The surface this nanobody covers on its target, a NIPSNAP domain-containing protein from Alphaproteobacteria, runs from a helix through a loop and onto neighbouring strands. It mixes hydrophobic side chains, charged groups and exposed backbone. Every structure here is computed, and each verdict rests on a prediction of the interface rather than a measured affinity.

The target sequence is: MIIDHRTYYTKAARTGDFLSLWERMALPYQMKYLEDFIGMFTCDVGDLSQIVHLWRYENQGERERRRTEMYQDPGWLQYIEELKASELLVKMENKILKPVSFSPMQ

The starting nanobody is: EVQLVESGGGLVQAGGFLRLSCELRGSTLSRKAIAWFRQAPGKEREFVAGMSWSTTAAEFVKGRFTISRDNAKSTVYLQMSSLKPEDTAIYFCARMNSRIEARSDRLYAYWGRGTQVTVSS

In silico complex, binder last:
């Protein structure tokens, strides 16, 4: 099992605009193609521009396969065009995490 | 292709009961959350009951409705009791690619066609 820990950084005071765009245009396709949604979070203390969302997969092969299928969907491509035009994001990053032996999530 | 098929709707008198079934075809129930939603004429679709992948049964609507599942049959049930006219609606089952249910219908990628429940006074 792996976790894709994704962090988006928006322009100052623009996290709400990004969340609105993402919910409207990205959410349906991520829920259609990806494996196991854990949650999506804003940062209340620290870097307030951050949005974190977490996905669980059986392995990296499943993650790559599912994301590749999503990237080919015309609706996802429309989201990407809207995201680019909006200029809401400054930076995106991810970490692929593996559980340690005592983690309750295995 | 994942397909959800509801059954068990119908006409019932107030105070009565019904059991709705949702059969998953083309996939299994394992490790995914399932929920029931309903929509009355002219109303928005609303959450009724849901269960996580790890739960076998749960109660909703002040204990009048119990959601449960049978993984061997790939089927989820909604046991409805003490029915009232305001429970009249089309009932839909839905599956989400997550282990924990949500109340927002926008998170559910797979939907059945729905089954009509009509409660007469």
């Amino acid at each position: 099992m792996i976790i894709d820990h994704r962090t988006y950084y928006t322009k100052a005071a623009r996290t709400g605009d990004f969340l609105s765009l993402w919910e409207r245009m990205a959410l349906p396709y991520q829920m259609k193609y990806l494996e196991d949604f854990i949650g999506m979070f804003t940062c209340d203390v620290g870097d307030l521009s951050q949005i974190v969302h977490l996905w669980r997969y059986e392995n990296q092969g499943e993650r790559e396969r599912r994301r590749t299928e999503m990237y080919q969907d015309p609706g996802w491509l429309q989201y990407i065009e809207e995201l680019k035009a909006s200029e809401l994001l400054v930076k995106m990053e991810n970490k692929i995490l593996k559980p340690v032996s005592f983690s309750p999530m295995q | 292709e994942v397909q959800l098929v509801e059954s068990g709707g119908g006409l019932v008198q107030a105070g009565g009961f019904l059991r709705l079934s949702c059969e998953l075809r083309g996939s299994t129930l394992s490790r995914k959350a399932i929920a029931w939603f309903r929509q009355a004429p002219g109303k928005e679709r609303e959450f009724v009951a849901g269960m996580s992948w790890s739960t076998t049964a749960a109660e909703f609507v002040k204990g009048r409705f119990t959601i449960s599942r049978d993984n061997a049959k790939s089927t989820v049930y909604l046991q409805m009791s003490s029915l009232k006219p305001e429970d009249t609606a089309i009932y839909f089952c839905a599956r989400m690619n997550s282990r924990i249910e949500a109340r927002s219908d926008r998170l559910y990628a797979y939907w059945g066609r729905g089954t009509q429940v009509t409660v007469s006074s």

Numbering runs sequentially along each chain, not by an antibody scheme. Changes are always in the binder, and each round is compared with the template, the best design so far. At the start, the binder engages mainly through CDR3, with help from Lys32 in CDR1.

In round 1, Lys32Asn/Met96Lys/Arg99Lys/Arg106Ile appears detrimental to predicted binding. In the template, binder Lys32 hydrogen-bonds to the backbone of target Glu35, and Met96 rests on target Met31. Arg99 and Arg106 form salt bridges with target Asp36 and Glu23, respectively. The variant cannot be placed reliably, so its contacts are unknown, but removing two positive charges beside acidic residues plausibly contributes.

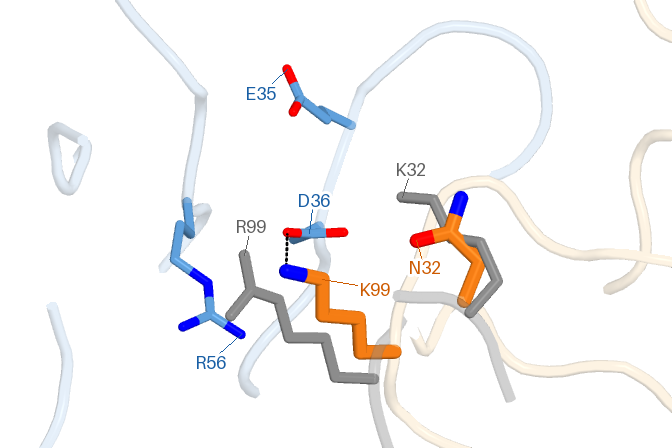
Arg99Lys and Lys32Asn are shown near target Glu35, Asp36 and Arg56, with old side chains gray, new ones orange and target residues blue. These views use one predicted model apiece and draw its polar contacts as dashes; some don't hold up in repeat predictions, and the text doesn't count them.

In round 2, introducing Asn97Ser/Arg99Lys/Ala109Val/Tyr110His lowers the predicted affinity. Binder Asn97 hydrogen-bonds to the backbone of target Met31 and Leu34, which a shorter serine may not reach. Lysine keeps the charge of Arg99 but lacks its flat, branched tip. Ala109 touches target Met31, while Tyr110 only grazes target Lys32. With no dependable model of the variant, these effects cannot be separated.

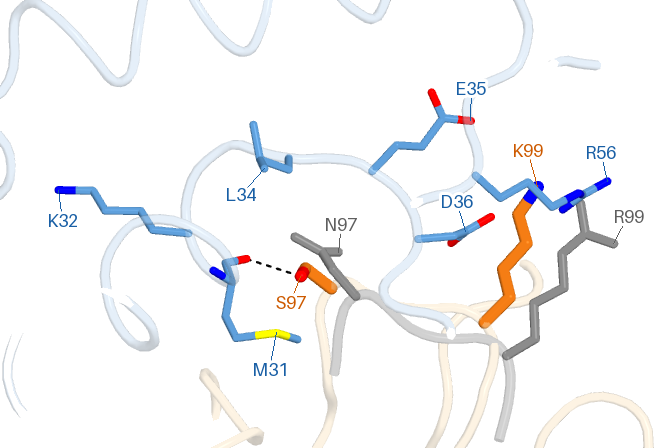
Asn97Ser and Arg99Lys are shown with target Met31, Leu34, Asp36 and Arg56.

In round 3, Ile100Phe/Glu101Leu/Ala109Ile is predicted to bind better than the template. Binder Ile100 had no steady contact, whereas Phe100 lies against target Asp36, Ile38, Arg56 and Met105. An aromatic ring suits such a patch, since it can cover both hydrophobic groups and the flat face of an arginine. Ile109 keeps the contact with target Met31 and also reaches target Lys32. Position 101 stays clear of the target.

Nearby contacts adjust too. Binder Lys32 trades its backbone hydrogen bond for a salt bridge with target Glu35, and Ser98 gains packing on target Asp36. Asn97 gives up its bonds to target Leu34 and Phe37 and gains one to the backbone of target Lys32. Added packing is a likely source of the gain, though no change is tested alone. All three enter the template.

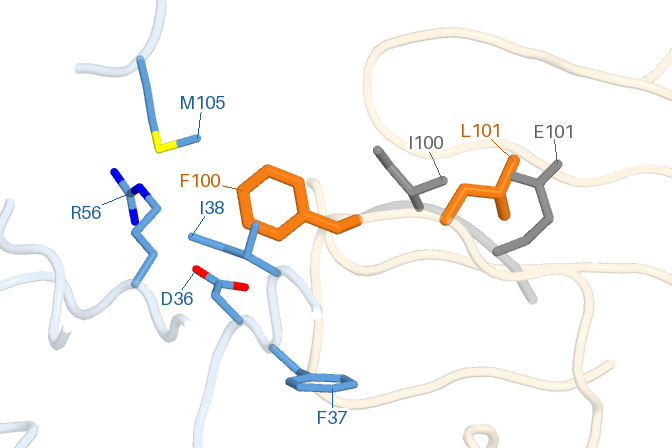
Ile100Phe and Glu101Leu are shown with target Asp36, Ile38, Arg56 and Met105.

In round 4, variant Asn97Arg/Ser98Gly/Phe100Gln/Arg106Asn is classed as strongly affinity-lowering by prediction. Binder Asn97 and Ser98 hold the target backbone from Met31 to Phe37. Arginine may be too long for that close approach, and glycine may loosen the binder's loop. The ring at 100 and the charge facing target Glu23 also go, and no clear binding mode emerges.

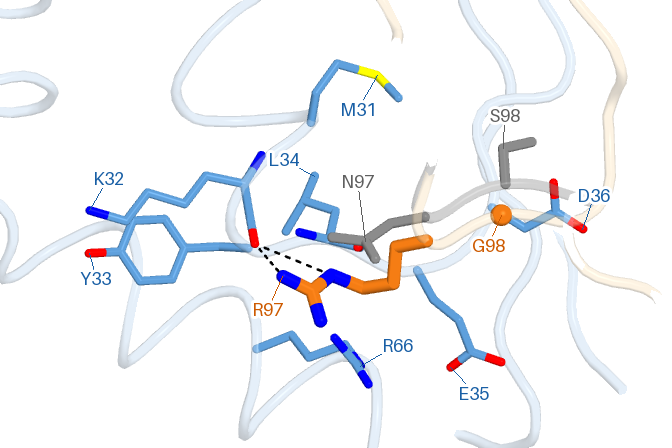
Asn97Arg and Ser98Gly are shown beside the target stretch from Met31 to Asp36.

In round 5, with Ser98Arg/Arg99Tyr/Arg106Gly/Leu107Ala, the modelled interaction is greatly weakened. In this template, binder Arg99 pairs with both Asp36 and Glu58 of the target, which may offset its closeness to the positive target Arg56. Tyrosine cannot form those salt bridges. Alanine gives up most of the Leu107 side chain, which covers target Leu27, Met31 and Phe37. Arginine may crowd position 98, and glycine leaves nothing to pair with target Glu23. The variant's placement is uncertain.

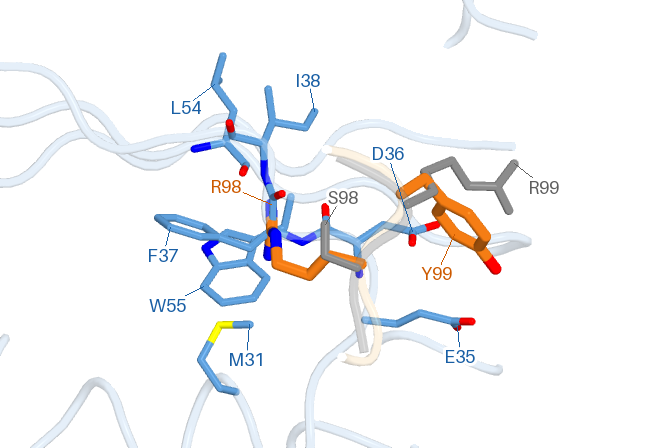
Arg99Tyr and Ser98Arg, laid onto the template's pose, are shown with target Glu35, Asp36 and Phe37.

In round 6, Phe100Ile/Arg106Gln/Ile109Leu appears highly detrimental to predicted binding. Here the new contacts can be read. Binder Ile100 touches only target Ile38, abandoning Asp36, Arg56 and Met105. Gln106 hydrogen-bonds to target Glu23 and rests on it and Leu27, but the salt bridge is gone. Leu109 keeps target Met31 and loses target Lys32. Elsewhere, binder Lys32 loses its salt bridge to target Glu35, and Ser98 no longer packs against target Phe37. Even mild substitutions can together thin an interface considerably.

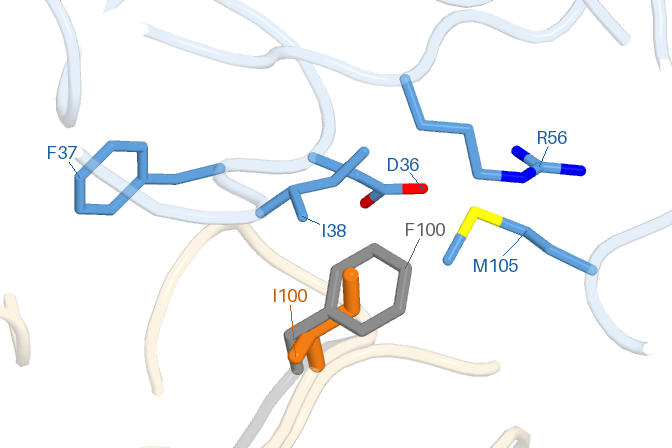
Phe100Ile is shown with target Asp36, Ile38, Arg56 and Met105.

In round 7, introducing Phe100Ile/Ala102Gly/Ile109Pro sharply lowers the predicted affinity. Both side chains that gained packing in round 3 are replaced, and proline also restricts the backbone. Binder Ala102 has no steady contact to lose. The model finds no convincing arrangement, so lost packing is an inference from the template.

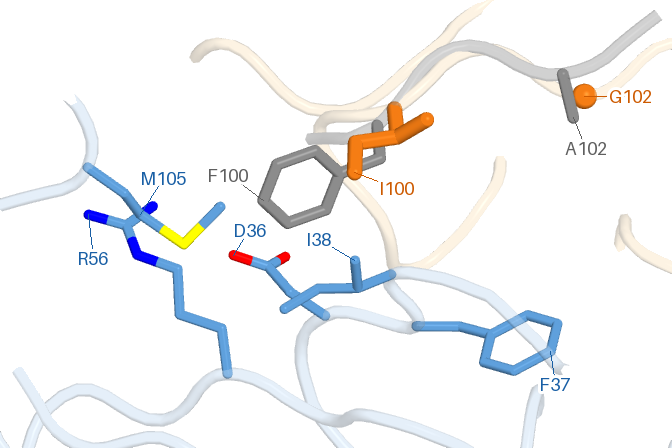
Phe100Ile and Ala102Gly are shown with target Asp36, Ile38, Arg56 and Met105.

In round 8, Asn97Ser/Arg99Tyr/Phe100Lys/Ile109Leu is predicted to bind far worse than the template. The complex is too uncertain to inspect. The changes remove the binder's Asn97 amide and Arg99 salt bridges, and reshape the side chain on target Met31 and Lys32. Lysine at 100 would also put a positive charge near target Arg56, where the neutral ring fits.

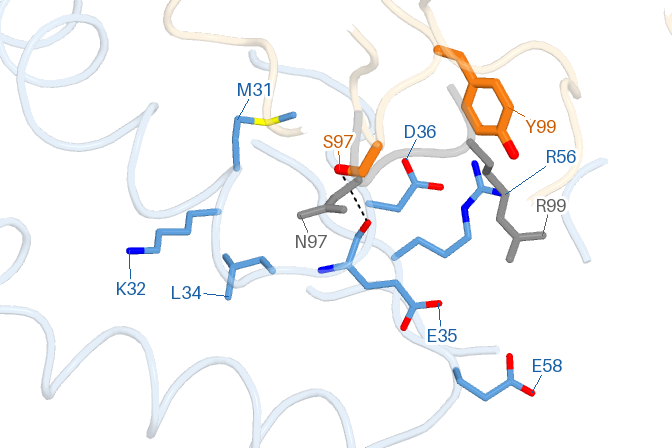
Asn97Ser and Arg99Tyr are shown with target Met31, Lys32, Asp36, Arg56 and Glu58.

In round 9, variant Arg99Lys/Phe100Tyr/Arg106Tyr is rated as strongly affinity-lowering in the calculation. The first two changes look conservative, but lysine may not span target Asp36 and Glu58 as arginine does, and tyrosine adds a hydroxyl that needs room and a partner. Tyr106 cannot form a salt bridge with target Glu23. No trustworthy structure shows which matters most.

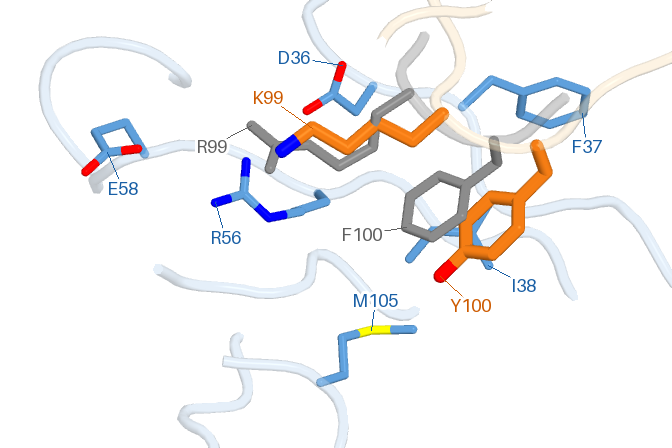
Arg99Lys and Phe100Tyr are shown with target Asp36, Ile38, Arg56, Glu58 and Met105.

In round 10, with Lys32Tyr/Phe100Ile/Arg103Glu/Ile109Pro, the predicted interaction is much weaker. Two of these changes repeat round 7. In addition, binder Lys32 loses the charge that pairs with target Glu35 and Asp36. Arg103 has no steady contact, although reversing its charge could be unfavorable near an acidic surface. Again the binder has no well-defined position.

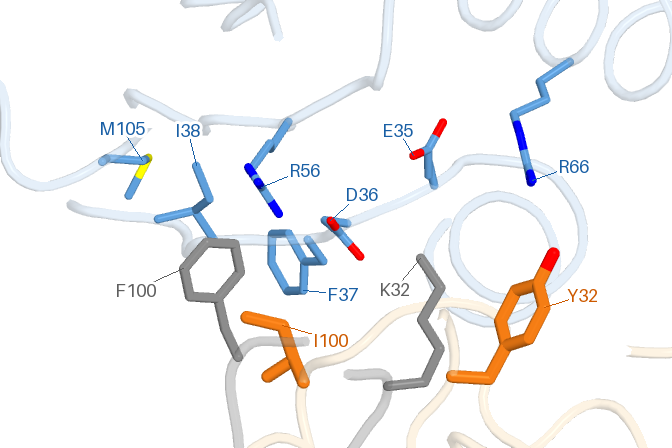
Phe100Ile and Lys32Tyr are shown with target Glu35, Asp36, Ile38 and Arg56.

In round 11, Phe100Tyr/Arg106Ala/Leu107Met appears very damaging to predicted binding, and the docking is unresolved. Alanine removes the salt bridge to target Glu23, and flexible methionine may fit target Leu27, Met31 and Phe37 less snugly than leucine. As in round 9, Tyr100 arrives together with the loss of binder Arg106, so its own effect remains unknown.

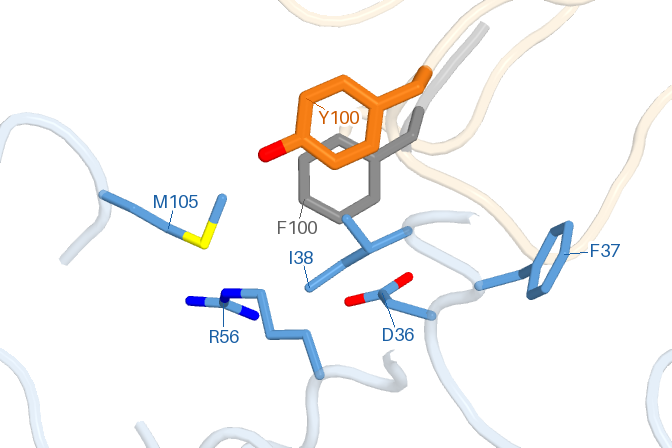
Phe100Tyr is shown with target Asp36, Ile38, Arg56 and Met105.

In round 12, introducing Met96Asn/Asn97Phe/Arg99Tyr greatly lowers the expected affinity. A polar group replaces the methionine resting on target Met31, while a hydrophobic ring replaces the amide that bonds to target backbone. The salt bridges from position 99 also go. These chemical mismatches could explain why no credible complex is found.

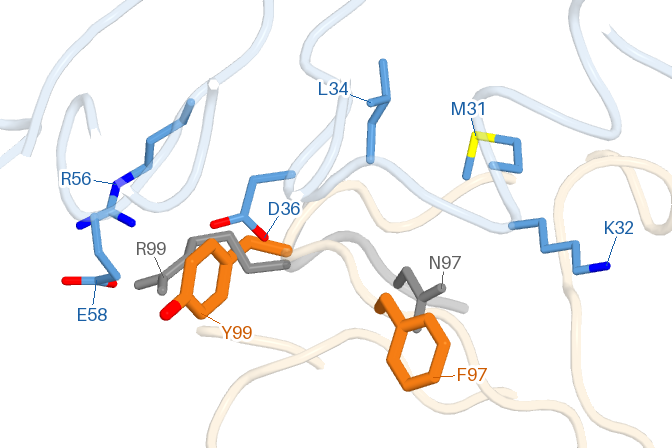
Arg99Tyr and Asn97Phe, laid onto the template's pose, are shown with target Met31, Lys32, Asp36 and Glu58.

In round 13, Lys32Asn/Ser98Asp/Arg99Tyr/Leu107Pro is predicted to bind far worse than the template. Two positive charges facing target Glu35, Asp36 and Glu58 disappear, and a negative one arrives beside Asp36. Proline also replaces the leucine on the hydrophobic patch. Repulsion and lost packing are both plausible, but the variant's geometry is not settled.

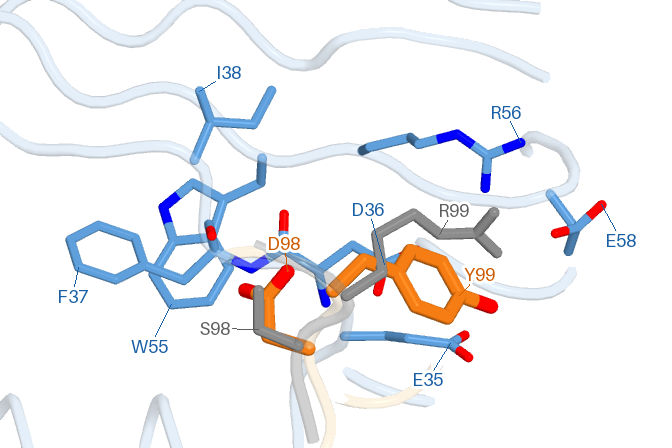
Arg99Tyr and Ser98Asp, laid onto the template's pose, are shown with target Glu35, Asp36, Phe37 and Glu58.

In round 14, variant Ile34Met/Thr56Asp/Ala102Gly/Arg103Lys is classed as affinity-enhancing by prediction. These binder positions, spread over all three CDRs, have no steady target contact before or after, so contacts do not explain the gain. An effect on loop shape is possible. Ala102Gly also featured in round 7, a reminder that one change need not share the blame for its group. All four join the template.

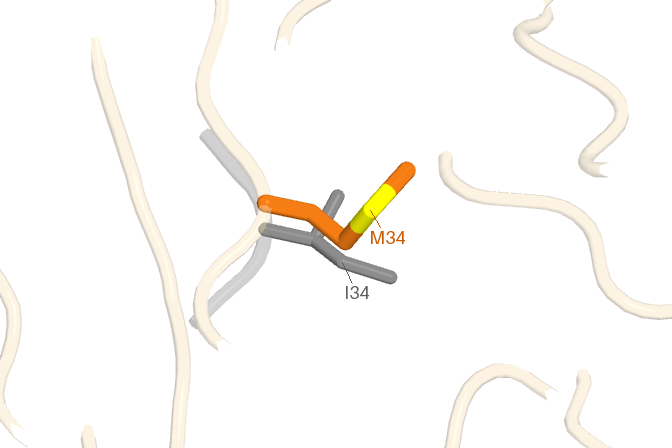
Ile34Met is shown, with no target residue close enough to be drawn.

In round 15, with Met96Phe/Ser98Pro/Arg99Leu/Leu107Tyr, the computed interaction is greatly weakened. Proline has no backbone NH and no hydroxyl to offer where binder Ser98 hydrogen-bonds to target Phe37. Leucine cannot pair with target Asp36 or Glu58, and rings at 96 and 107 may crowd target Met31. The model offers no firm placement to test these ideas.

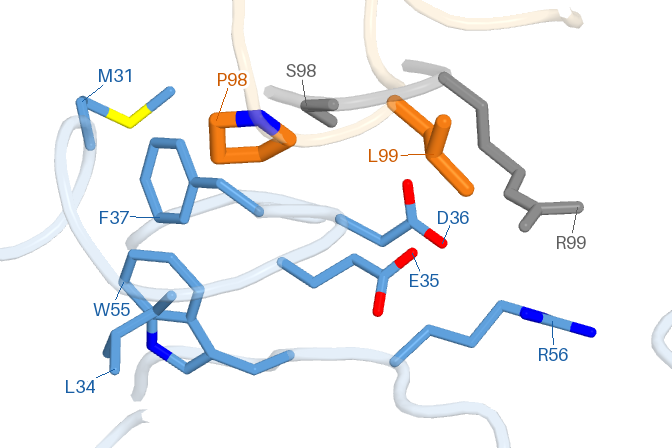
Arg99Leu and Ser98Pro, laid onto the template's pose, are shown with target Asp36, Phe37 and Arg56.

In round 16, Trp53Ser/Thr55Gly/Ser104Arg/Asp105Glu appears beneficial to predicted binding. None of the original residues touches the target steadily, but the longer, positive Arg104 reaches target Glu23 and forms a salt bridge. In the resulting design, binder Arg106 still rests on Glu23, now hydrogen-bonding to its backbone instead of pairing with its charge. The other three positions stay out of contact. Arg104 is the most visible explanation, though it is not isolated, and all four changes are carried forward.

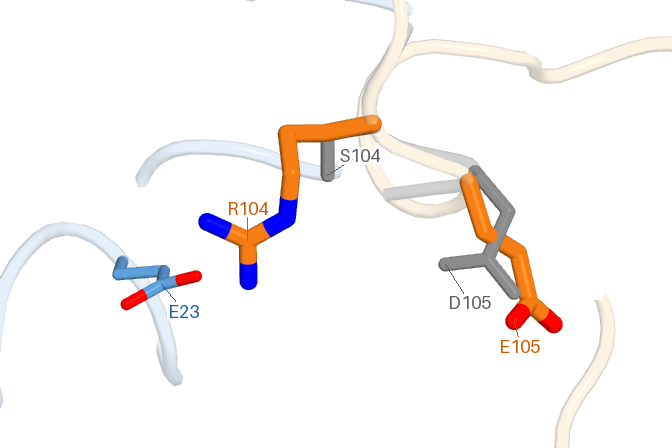
Ser104Arg and Asp105Glu are shown with target Glu23.

In round 17, introducing Asn97Leu/Ser98His/Leu107Ile markedly lowers the predicted affinity. Leucine is about the size of asparagine, but its side chain cannot hydrogen-bond to the backbone of target Met31 and Lys32. Histidine is bulky for serine's place against target Asp36 and Phe37, and isoleucine moves the branch point at 107. The variant has no reliable fit.

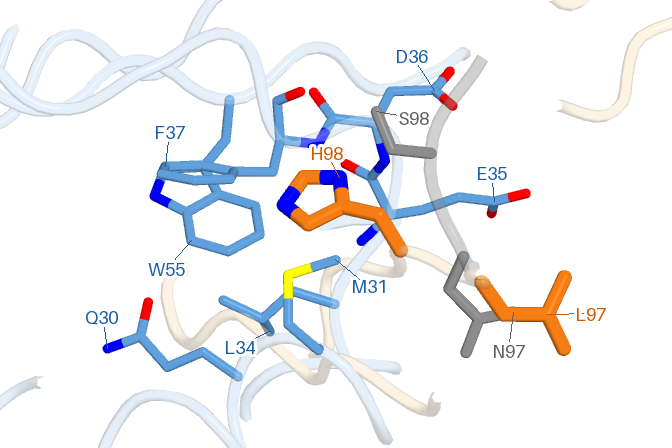
Asn97Leu and Ser98His, laid onto the template's pose, are shown with target Met31, Asp36 and Phe37.

In round 18, Lys32Asn/Ser98Arg/Phe100Val/Arg104His is predicted to bind far worse than the template. Asparagine and mostly neutral histidine are poor substitutes for the charges facing target Glu35, Asp36 and Glu23. Valine probably covers less than the ring at 100, and arginine may again crowd position 98. The bound arrangement remains unclear.

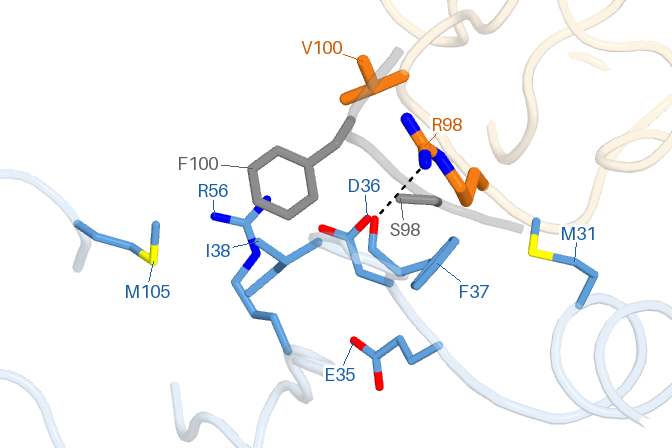
Ser98Arg and Phe100Val are shown with target Asp36, Phe37, Ile38 and Arg56.

In round 19, variant Phe100Val/Arg104Asn/Arg106Gly/Leu107Tyr is rated as strongly affinity-lowering in the calculation. Both binder arginines at target Glu23 are removed, while one hydrophobic contact residue shrinks and another grows larger and more polar. Disturbing both ends of the interface may be why the model cannot position the binder with confidence.

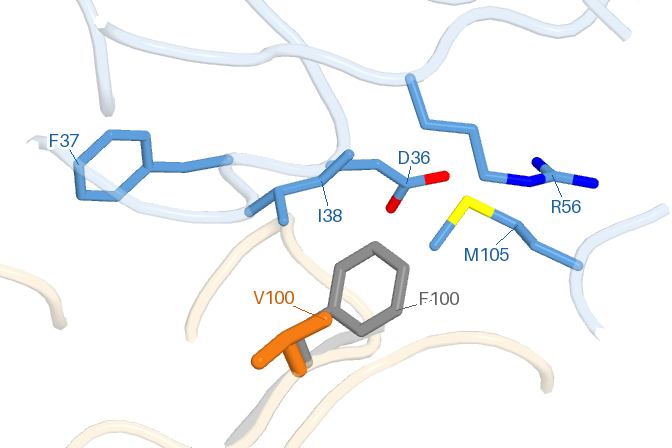
Phe100Val, laid onto the template's pose, is shown with target Asp36, Ile38, Arg56 and Met105.

The best design overall is the template from round 16, which combines the changes of rounds 3, 14 and 16. It is predicted to bind far better than the starting nanobody, and its interface is modelled with confidence.

Its sequence is: EVQLVESGGGLVQAGGFLRLSCELRGSTLSRKAMAWFRQAPGKEREFVAGMSSSGDAAEFVKGRFTISRDNAKSTVYLQMSSLKPEDTAIYFCARMNSRFLGKRERLYIYWGRGTQVTVSS

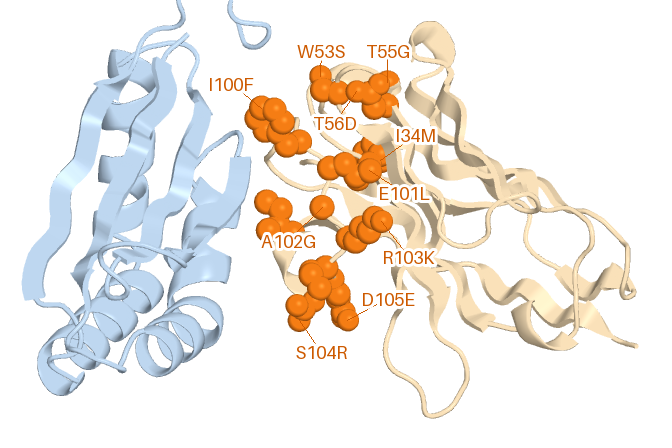
The final complex is shown with the target pale blue, the binder pale orange and the side chains that differ from the start as orange spheres.

Against this target, the predictions favor a CDR3 that combines backbone hydrogen bonds, fitted hydrophobic packing and positive charge. Small polar residues, binder Asn97 and Ser98, hold the target backbone between Met31 and Phe37. Phe100 covers the patch around target Ile38, Arg56 and Met105, while Met96, Leu107 and Ile109 gather around target Met31. The acidic sites are best met by binder Lys32 at target Glu35 and Asp36, Arg99 at target Asp36 and Glu58, and Arg104 and Arg106 at target Glu23.

The predictions disfavor bulk or charge at binder positions 97 and 98, proline at contact positions, loss of those positive side chains, and replacement of Phe100 or Leu107, even by close relatives. Because changes always come in groups, these preferences are inferred from patterns across rounds. The designs with better predicted binding keep the existing contact side chains or modestly enlarge one, as at 109, and make their other changes at positions that had no steady hold on the target.